Nanobody side-chain swaps against a Uma2 family endonuclease

The surface covered by this nanobody consists largely of loops, with a few strand and helix residues, and mixes acidic side chains, exposed backbone and some hydrophobic groups. It belongs to a Uma2 family endonuclease from the PVC group, possibly one domain of the full protein. All structures here are computer models, and all binding effects are predicted from them rather than measured.

Target: MFRPALQNRFCEDNISRRRLRFLAYLAGVPITIELPDLETQTSFNLARWAEILADPRLATLPDRIETDRYGRIVMTPPPGFVHSDRQGRIIGLLNERLRDGNALPECPLSTADGVKAIDVAWLAKGRAEFRDRPLVLTSAPEICIEVLSPSNRTAELTEKRALYFDAGATEVWICNLDGTTSFFVAPDHQVSTSSLCATFPQIIP

Starting nanobody: DVQLQASGGGSVQAGGSLRLSCVASQNISDFYTIGWYRQVPGSQRERVALILSDRTHYAGSVEGRFTISRDNAKNSIYLQMNNLKPEDSAVYYCRAKSDSVYWGQGTQVTVSS

A model of the two together, with the target as the first chain:
């Protein structure tokens, strides 16, 4: 069950400065909202994410929440057992095998297309976020991992890989529906094994 | 603001060697990862070599031929490229990552057969 909070449109006014505007509707009345340019997309994402985390109506929903580049809420169903089990197994394997960092679930990352929730993230030791405890990362984890569920679409995954690499990921992994792991070193460049974690298994049960 | 200056590119015949250098404007020990990427026109920028912590990692196509190293005292990152092939022709970019990602401006490597 999805409830989009806002319907958005672009204004055409960004030849030299990449400024964006959109038309939104509140109770049937059109309003114009100017979006920040690309240099400030991160500031917009951070402010919007803080609003979302503070909204008590969203806190009671079972859905996973992300945003897009316009701050619109993107909801997905809660995970099934297999997704959660694989997520936990991957975290355990990473923490066992990559002891110069830490793996965590559901890692929020500011991207060029809003805030995304990374299913499993591995962060190198010494990252300031462990001390500073921000609401959202602005530089991607070194390894970003998506655990597929049947509702995922190929185009969605391709887009997320590009966003994570753009935000600074070193590798992006996909745990496929059959439990196999695909390793990427660039948005469209798959390799047979991870050089960051060469012993990582090809199949997660 | 971090500045990365890449140099050492050029033209070489196949089988030759080049050494790329990248000088950072701040202490390179502050970065979580440092590395070299390359790009041919019309393609994505792709990882060539990287240092994460004290571990080095290489793309399969360059393993055994390329060596990444660093000199913290000189704030410099190096890529030694041996036994160069025409397929290695690209613009090479150094990359450093901490709380942000920084890229050098690139240096052209051209390998002629």
């Amino acid at each position: 069950m999805f409830r989009p909070a806002l319907q958005n449109r672009f204004c055409e006014d960004n030849i030299s400065r990449r400024r964006l505007r959109f038309l939104a509707y509140l109770a049937g009345v059109p309003i114009t909202i100017e979006l920040p340019d690309l240099e400030t997309q991160t500031s917009f994402n951070l402010a919007r994410w803080a609003e979302i985390l503070a909204d008590p109506r969203l806190a009671t929903l079972p859905d996973r929440i992300e945003t897009d580049r316009y701050g619109r809420i993107v909801m997905t169903p809660p995970p099934g057992f297999v997704h959660s089990d694989r997520q936990g197994r991957i975290i355990g394997l990473l923490n066992e095998r990559l002891r110069d960092g830490n793996a965590l679930p559901e890692c929020p990352l500011s991207t060029a297309d809003g805030v995304k929730a990374i299913d499993v993230a591995w962060l190198a030791k010494g990252r300031a976020e462990f001390r500073d405890r921000p609401l959202v990362l602005t530089s991607a984890p070194e390894i970003c991992i998506e655990v597929l569920s049947p509702s995922n679409r190929t185009a969605e995954l391709t887009e997320k890989r590009a966003l994570y690499f753009d935000a600074g990921a070193t590798e992006v992994w996909i745990c496929n529906l059959d439990g196999t792991t695909s390793f990427f070193v660039a948005p469209d460049h798959q390799v047979s094994t991870s050089s960051l974690c060469a012993t990582f298994p090809q199949i997660i049960p | 603001d971090v500045q990365l200056q890449a140099s050492g590119g050029g033209s070489v015949q196949a089988g030759g060697s080049l050494r790329l250098s990248c000088v950072a404007s701040q202490n390179i020990s502050d970065f979580y990862t440092i590395g070299w990427y390359r790009q041919v026109p019309g393609s994505q920028r792709e990882r060539v070599a990287l240092i994460l912590s004290d571990r080095t990692h290489y793309a399969g196509s360059v393993e055994g031929r390329f060596t990444i190293s660093r000199d913290n005292a000189k704030n410099s990152i190096y890529l030694q490229m041996n036994n160069l092939k025409p397929e290695d022709s690209a613009v090479y970019y150094c990359r450093a990552k901490s709380d942000s990602v920084y890229w050098g401006q690139g240096t052209q490597v051209t390998v002629s057969s």

Numbering runs sequentially along each chain, without an antibody scheme. Every swap is in the nanobody, and each mutant is compared with the baseline, the best design so far.

1. Leu52Tyr is strongly disfavored by the calculation. The original CDR2 leucine rests against target Trp122, Glu142 and Leu196. The mutant has no reliable pose, so its contacts are unknown, but a rigid ring may be too bulky here.

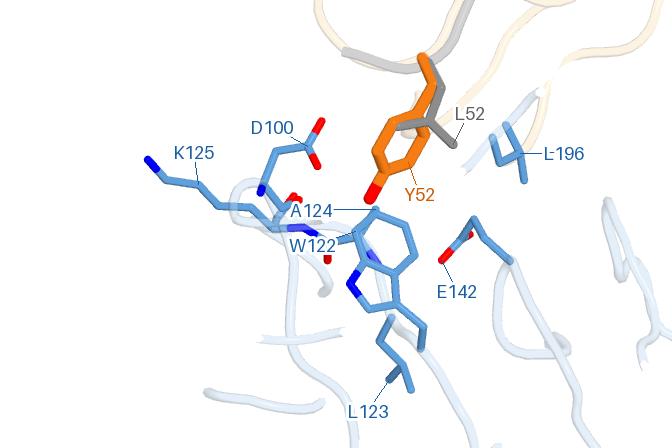
Leu52Tyr, overlaid on the baseline pose near Trp122, Glu142 and Leu196, with the old side chain gray, the new one orange and target residues blue. Dashes in these pictures mark polar contacts in a single prediction; the text goes by what most predictions agree on, which may be fewer bonds.

2. His57Trp/Lys97His comes out far behind in the prediction. His57 in CDR2 hydrogen-bonds to the target's Ser195 backbone and lies against Leu196. Lys97 in CDR3 forms a salt bridge with target Glu142 and bonds to the Ala140 and Gly168 backbones, which a shorter, mostly neutral histidine would struggle to match. The pose becomes uncertain, and neither swap can be singled out.

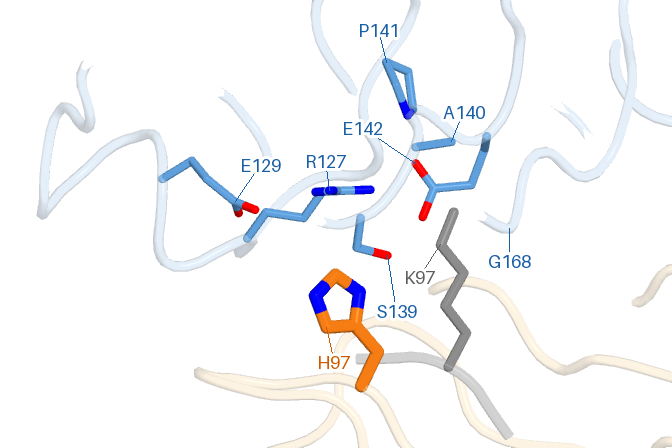
Lys97His, with target Arg127, Ala140, Glu142 and Gly168.

3. With Val101Arg, the modelled interaction gets weaker. The CDR3 valine only grazes target Ser139, Ala167 and Gly168, whereas arginine lies against Asp166. Nanobody Thr33 gains a hydrogen bond to Glu142, but Lys97 loses its links to Glu142 and Ala140, and Arg95 its bond to Gly168. The long side chain appears to unsettle its neighbors.

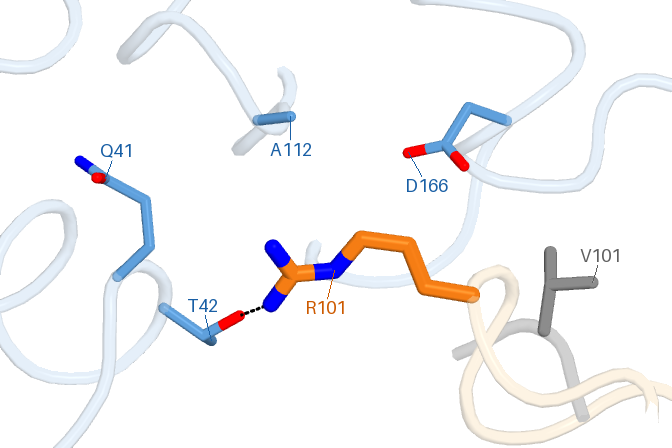
Val101Arg near target Gln41, Thr42 and Asp166, with the old binder overlaid on the new pose.

4. Leu52Arg falls far behind in the prediction. No dependable pose emerges, although target Glu142 might seem a natural partner. Placing a charge against Trp122 and Leu196 probably costs too much.

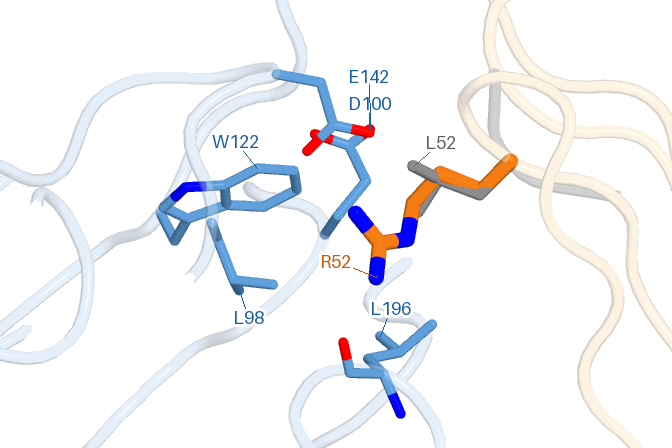
Leu52Arg, overlaid on the baseline pose, with target Trp122, Glu142 and Leu196.

5. The calculation disfavors Arg55Asn. This CDR2 arginine forms a salt bridge with target Asp100 and a hydrogen bond to the Leu196 backbone. Asparagine makes only a hydrogen bond to Asp100, suggesting that charge and reach both matter. Framework Gln44 and Arg47 also give up contacts with target Asp188 and Val185, respectively.

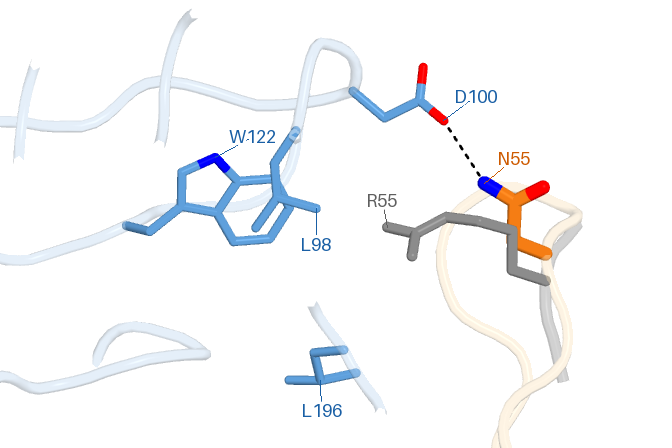
Arg55Asn, with target Leu98, Asp100, Trp122 and Leu196.

6. Ser53Arg makes the modelled interaction much weaker. The CDR2 serine only brushes target Asp100, and the mutant cannot be placed reliably. Contacts do not explain the result, though a second arginine might crowd Arg55, which already pairs with that aspartate.

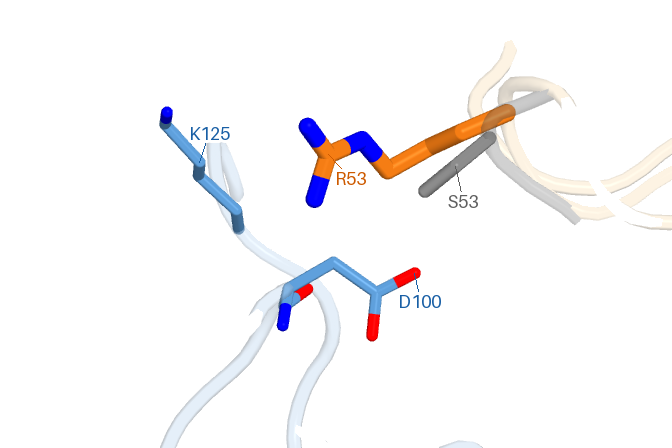
Ser53Arg, overlaid on the baseline pose, with target Asp100 and Lys125.

7. Leu52Ser is heavily disfavored by the calculation. Again the pose is unresolved. Small, polar serine presumably cannot cover Trp122 and Leu196 as leucine does, so excess bulk is unlikely to be the only hazard at this position.

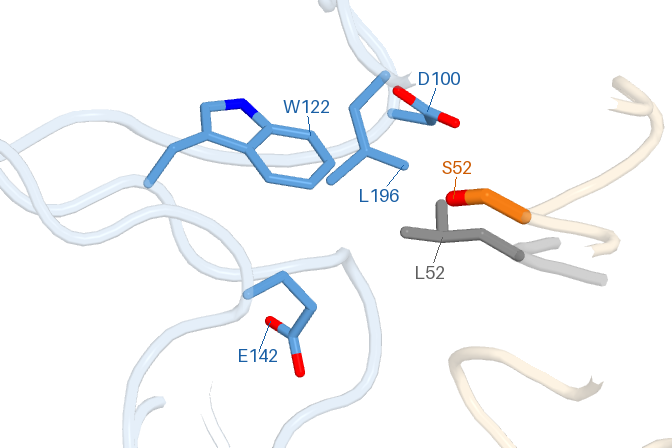
Leu52Ser, with target Trp122, Glu142 and Leu196.

8. For Ser53Gly/Arg55Tyr, the modelled interaction is far weaker. Tyrosine cannot form the salt bridge to target Asp100, and glycine may loosen CDR2. The loss agrees with mutant 5, but with two swaps and no trustworthy pose, the cause remains open.

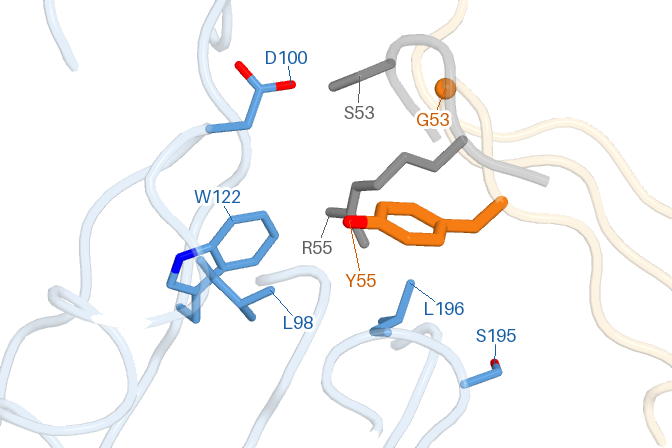
Ser53Gly/Arg55Tyr, with target Asp100, Trp122 and Leu196.

9. Tyr32Asn comes out ahead in the prediction. The CDR1 tyrosine hydrogen-bonds to the target's Gly126 and Ala128 backbones and leans on Gly126 and Arg127. Of these, asparagine keeps only the Arg127 contact, while nanobody Lys97 loses its bond to Gly168 and Arg47 its contact with Val185. These losses do not explain the gain; a smaller residue may simply fit the loop better. The swap enters the baseline.

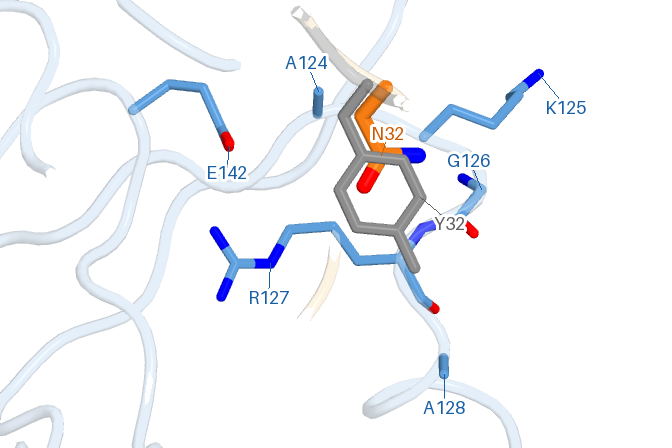
Tyr32Asn, with target Ala124, Gly126, Arg127 and Ala128.

10. Val101Leu is favored by the calculation. Leucine settles against target Gly168, which valine hardly reaches, and nanobody Arg95 gains a hydrogen bond to Thr170. One extra carbon seems to fill a gap without adding charge. Although nanobody Asp99 now lies near the like-charged Asp132, the mutant becomes the baseline.

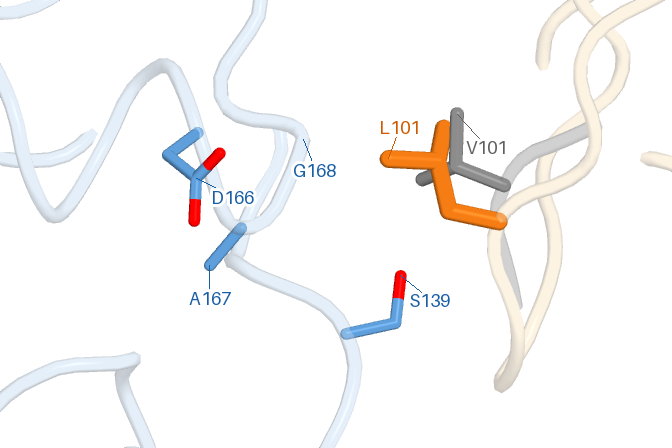
Val101Leu, with target Ser139, Ala167 and Gly168.

11. With His57Arg, the modelled interaction gets much weaker. Arginine retains the backbone hydrogen bond and contact with target Ser195 but no longer lies against Leu196. The compact histidine ring may suit this spot better, though one lost contact hardly accounts for so large a drop.

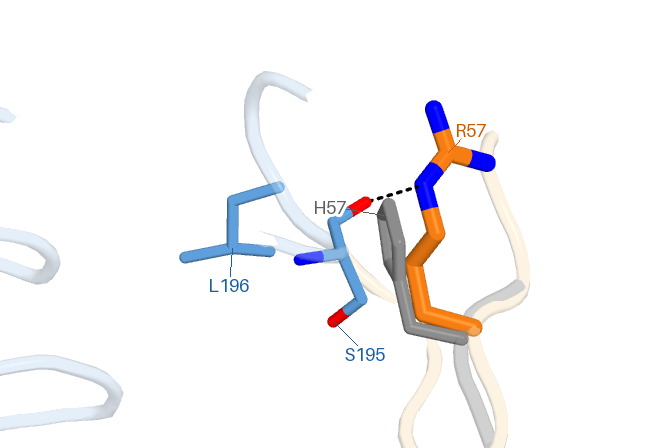
His57Arg, with target Ser195 and Leu196.

12. Leu52Met comes out about level in the prediction. Methionine keeps leucine's current contacts with target Trp122 and Glu142 and adds Ala124. Elsewhere, Lys97 regains its bond to Gly168, while nanobody Asn32, His57 and Arg95 lose contacts with Ala124, Ser195 and Thr170, respectively. A flexible hydrophobic residue of similar size appears acceptable, but the baseline keeps leucine.

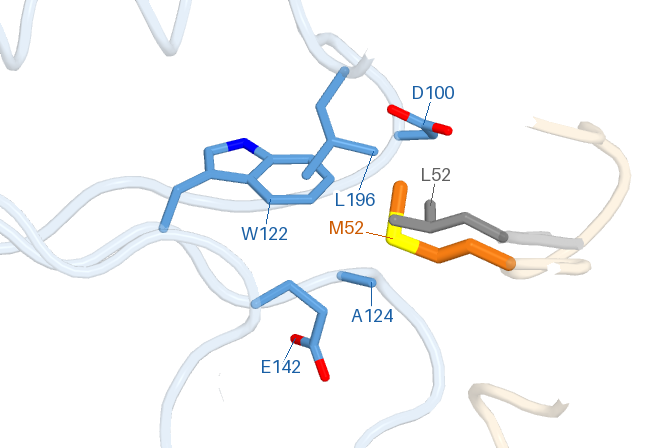
Leu52Met, with target Trp122, Ala124 and Glu142.

13. Ser98Arg is disfavored by the calculation. The backbone of this CDR3 serine hydrogen-bonds to target Ser139, whereas arginine finds no lasting partner. Nanobody Asn32 and Asp99 lose contact with Ala124 and Ala128, respectively. The loop probably shifts, and neither a restored Lys97 bond to Gly168 nor Asp99 moving away from Asp132 compensates.

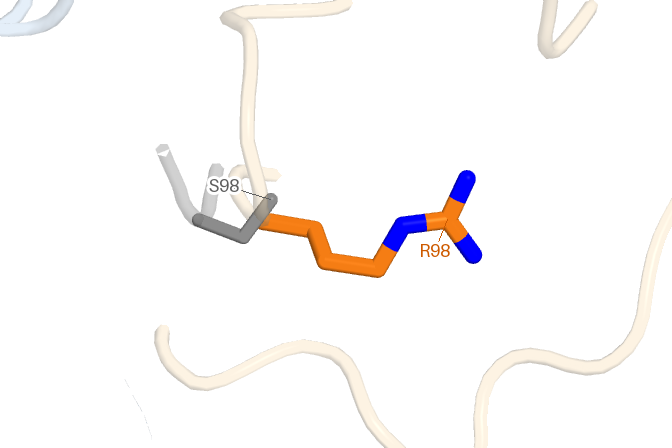
Ser98Arg, with no target residue close enough to be drawn.

14. Leu101Arg comes out well behind in the prediction, by a large margin. Arginine leaves target Gly168, lies against Leu38 and Ala167, and hydrogen-bonds to Thr42 and the Ser110 and Thr138 backbones. Nanobody Asn32 and Thr33 also gain bonds. However, Arg95 loses its bonds to Gly168 and Thr170, framework Glu46 loses its bond to His189, and nanobody Asp54 approaches the like-charged Asp100. As in mutant 3, new contacts seem to come at the expense of the established fit.

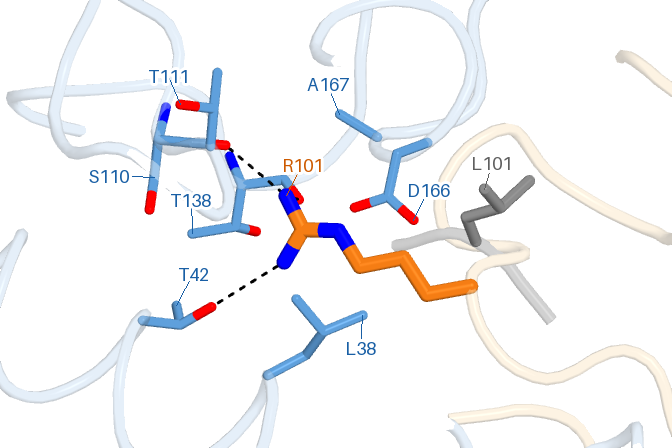
Leu101Arg near target Leu38, Thr42, Ser110 and Thr138, with the old binder overlaid on the new pose.

15. With Ser53Asn/Ser98Asp, the modelled interaction gets stronger. Where serine scarcely meets target Asp100, Asn53 rests against it and hydrogen-bonds to both its side chain and backbone. Asp98 preserves the main-chain bond to Ser139, and nanobody Asn32 gains a bond to the Lys125 backbone. The amide's new bonds offer a plausible explanation, but neither swap is tested alone. Both are kept.

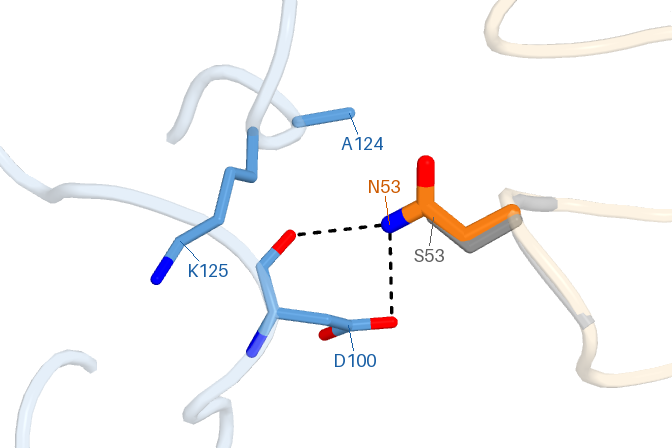
Ser53Asn, with target Asp100, Ala124 and Lys125.

The best design overall is Tyr32Asn/Ser53Asn/Ser98Asp/Val101Leu, which is predicted to bind far better than the starting nanobody and has a confidently modelled interface.

Final nanobody: DVQLQASGGGSVQAGGSLRLSCVASQNISDFNTIGWYRQVPGSQRERVALILNDRTHYAGSVEGRFTISRDNAKNSIYLQMNNLKPEDSAVYYCRAKDDSLYWGQGTQVTVSS

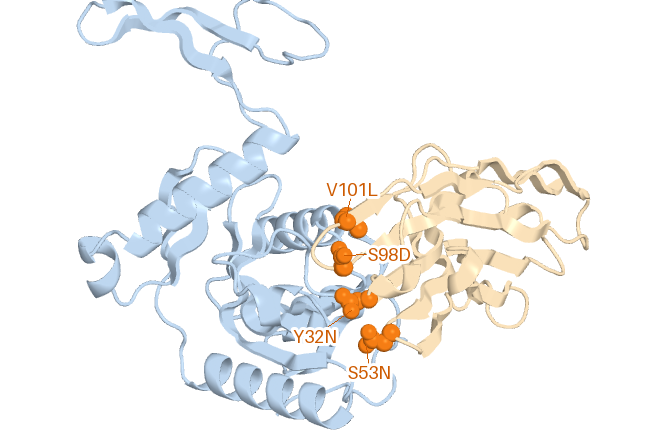
The whole final complex, with the target pale blue, the nanobody pale orange and side chains that differ from the start as orange spheres.

Against this target, the predictions favor a medium-sized hydrophobic residue, leucine or methionine, at nanobody position 52 over target Trp122. Around it they favor Arg55 for the salt bridge to Asp100 and His57 against Ser195 and Leu196. They prefer asparagine to tyrosine at position 32, beside Arg127, and leucine at 101, against Gly168. Asn53, bonded to Asp100, and Asp98, bonded through its backbone to Ser139, are favored as a pair.

The modelled interface also rests on nanobody Lys97 pairing with Glu142 and Arg95 bonding to Gly168 and Thr170. In the framework, Gln44, Glu46 and Arg47 engage target Asp188, His189 and Glu171, respectively. None of these five is tested by a single swap.

The predictions argue against tyrosine or serine at 52, removing the charge at 55, and arginine at 52, 53, 57, 98 or 101. Despite the target's acidic residues, they favor keeping the existing salt bridges and fitting modest side chains around them over adding positive charge.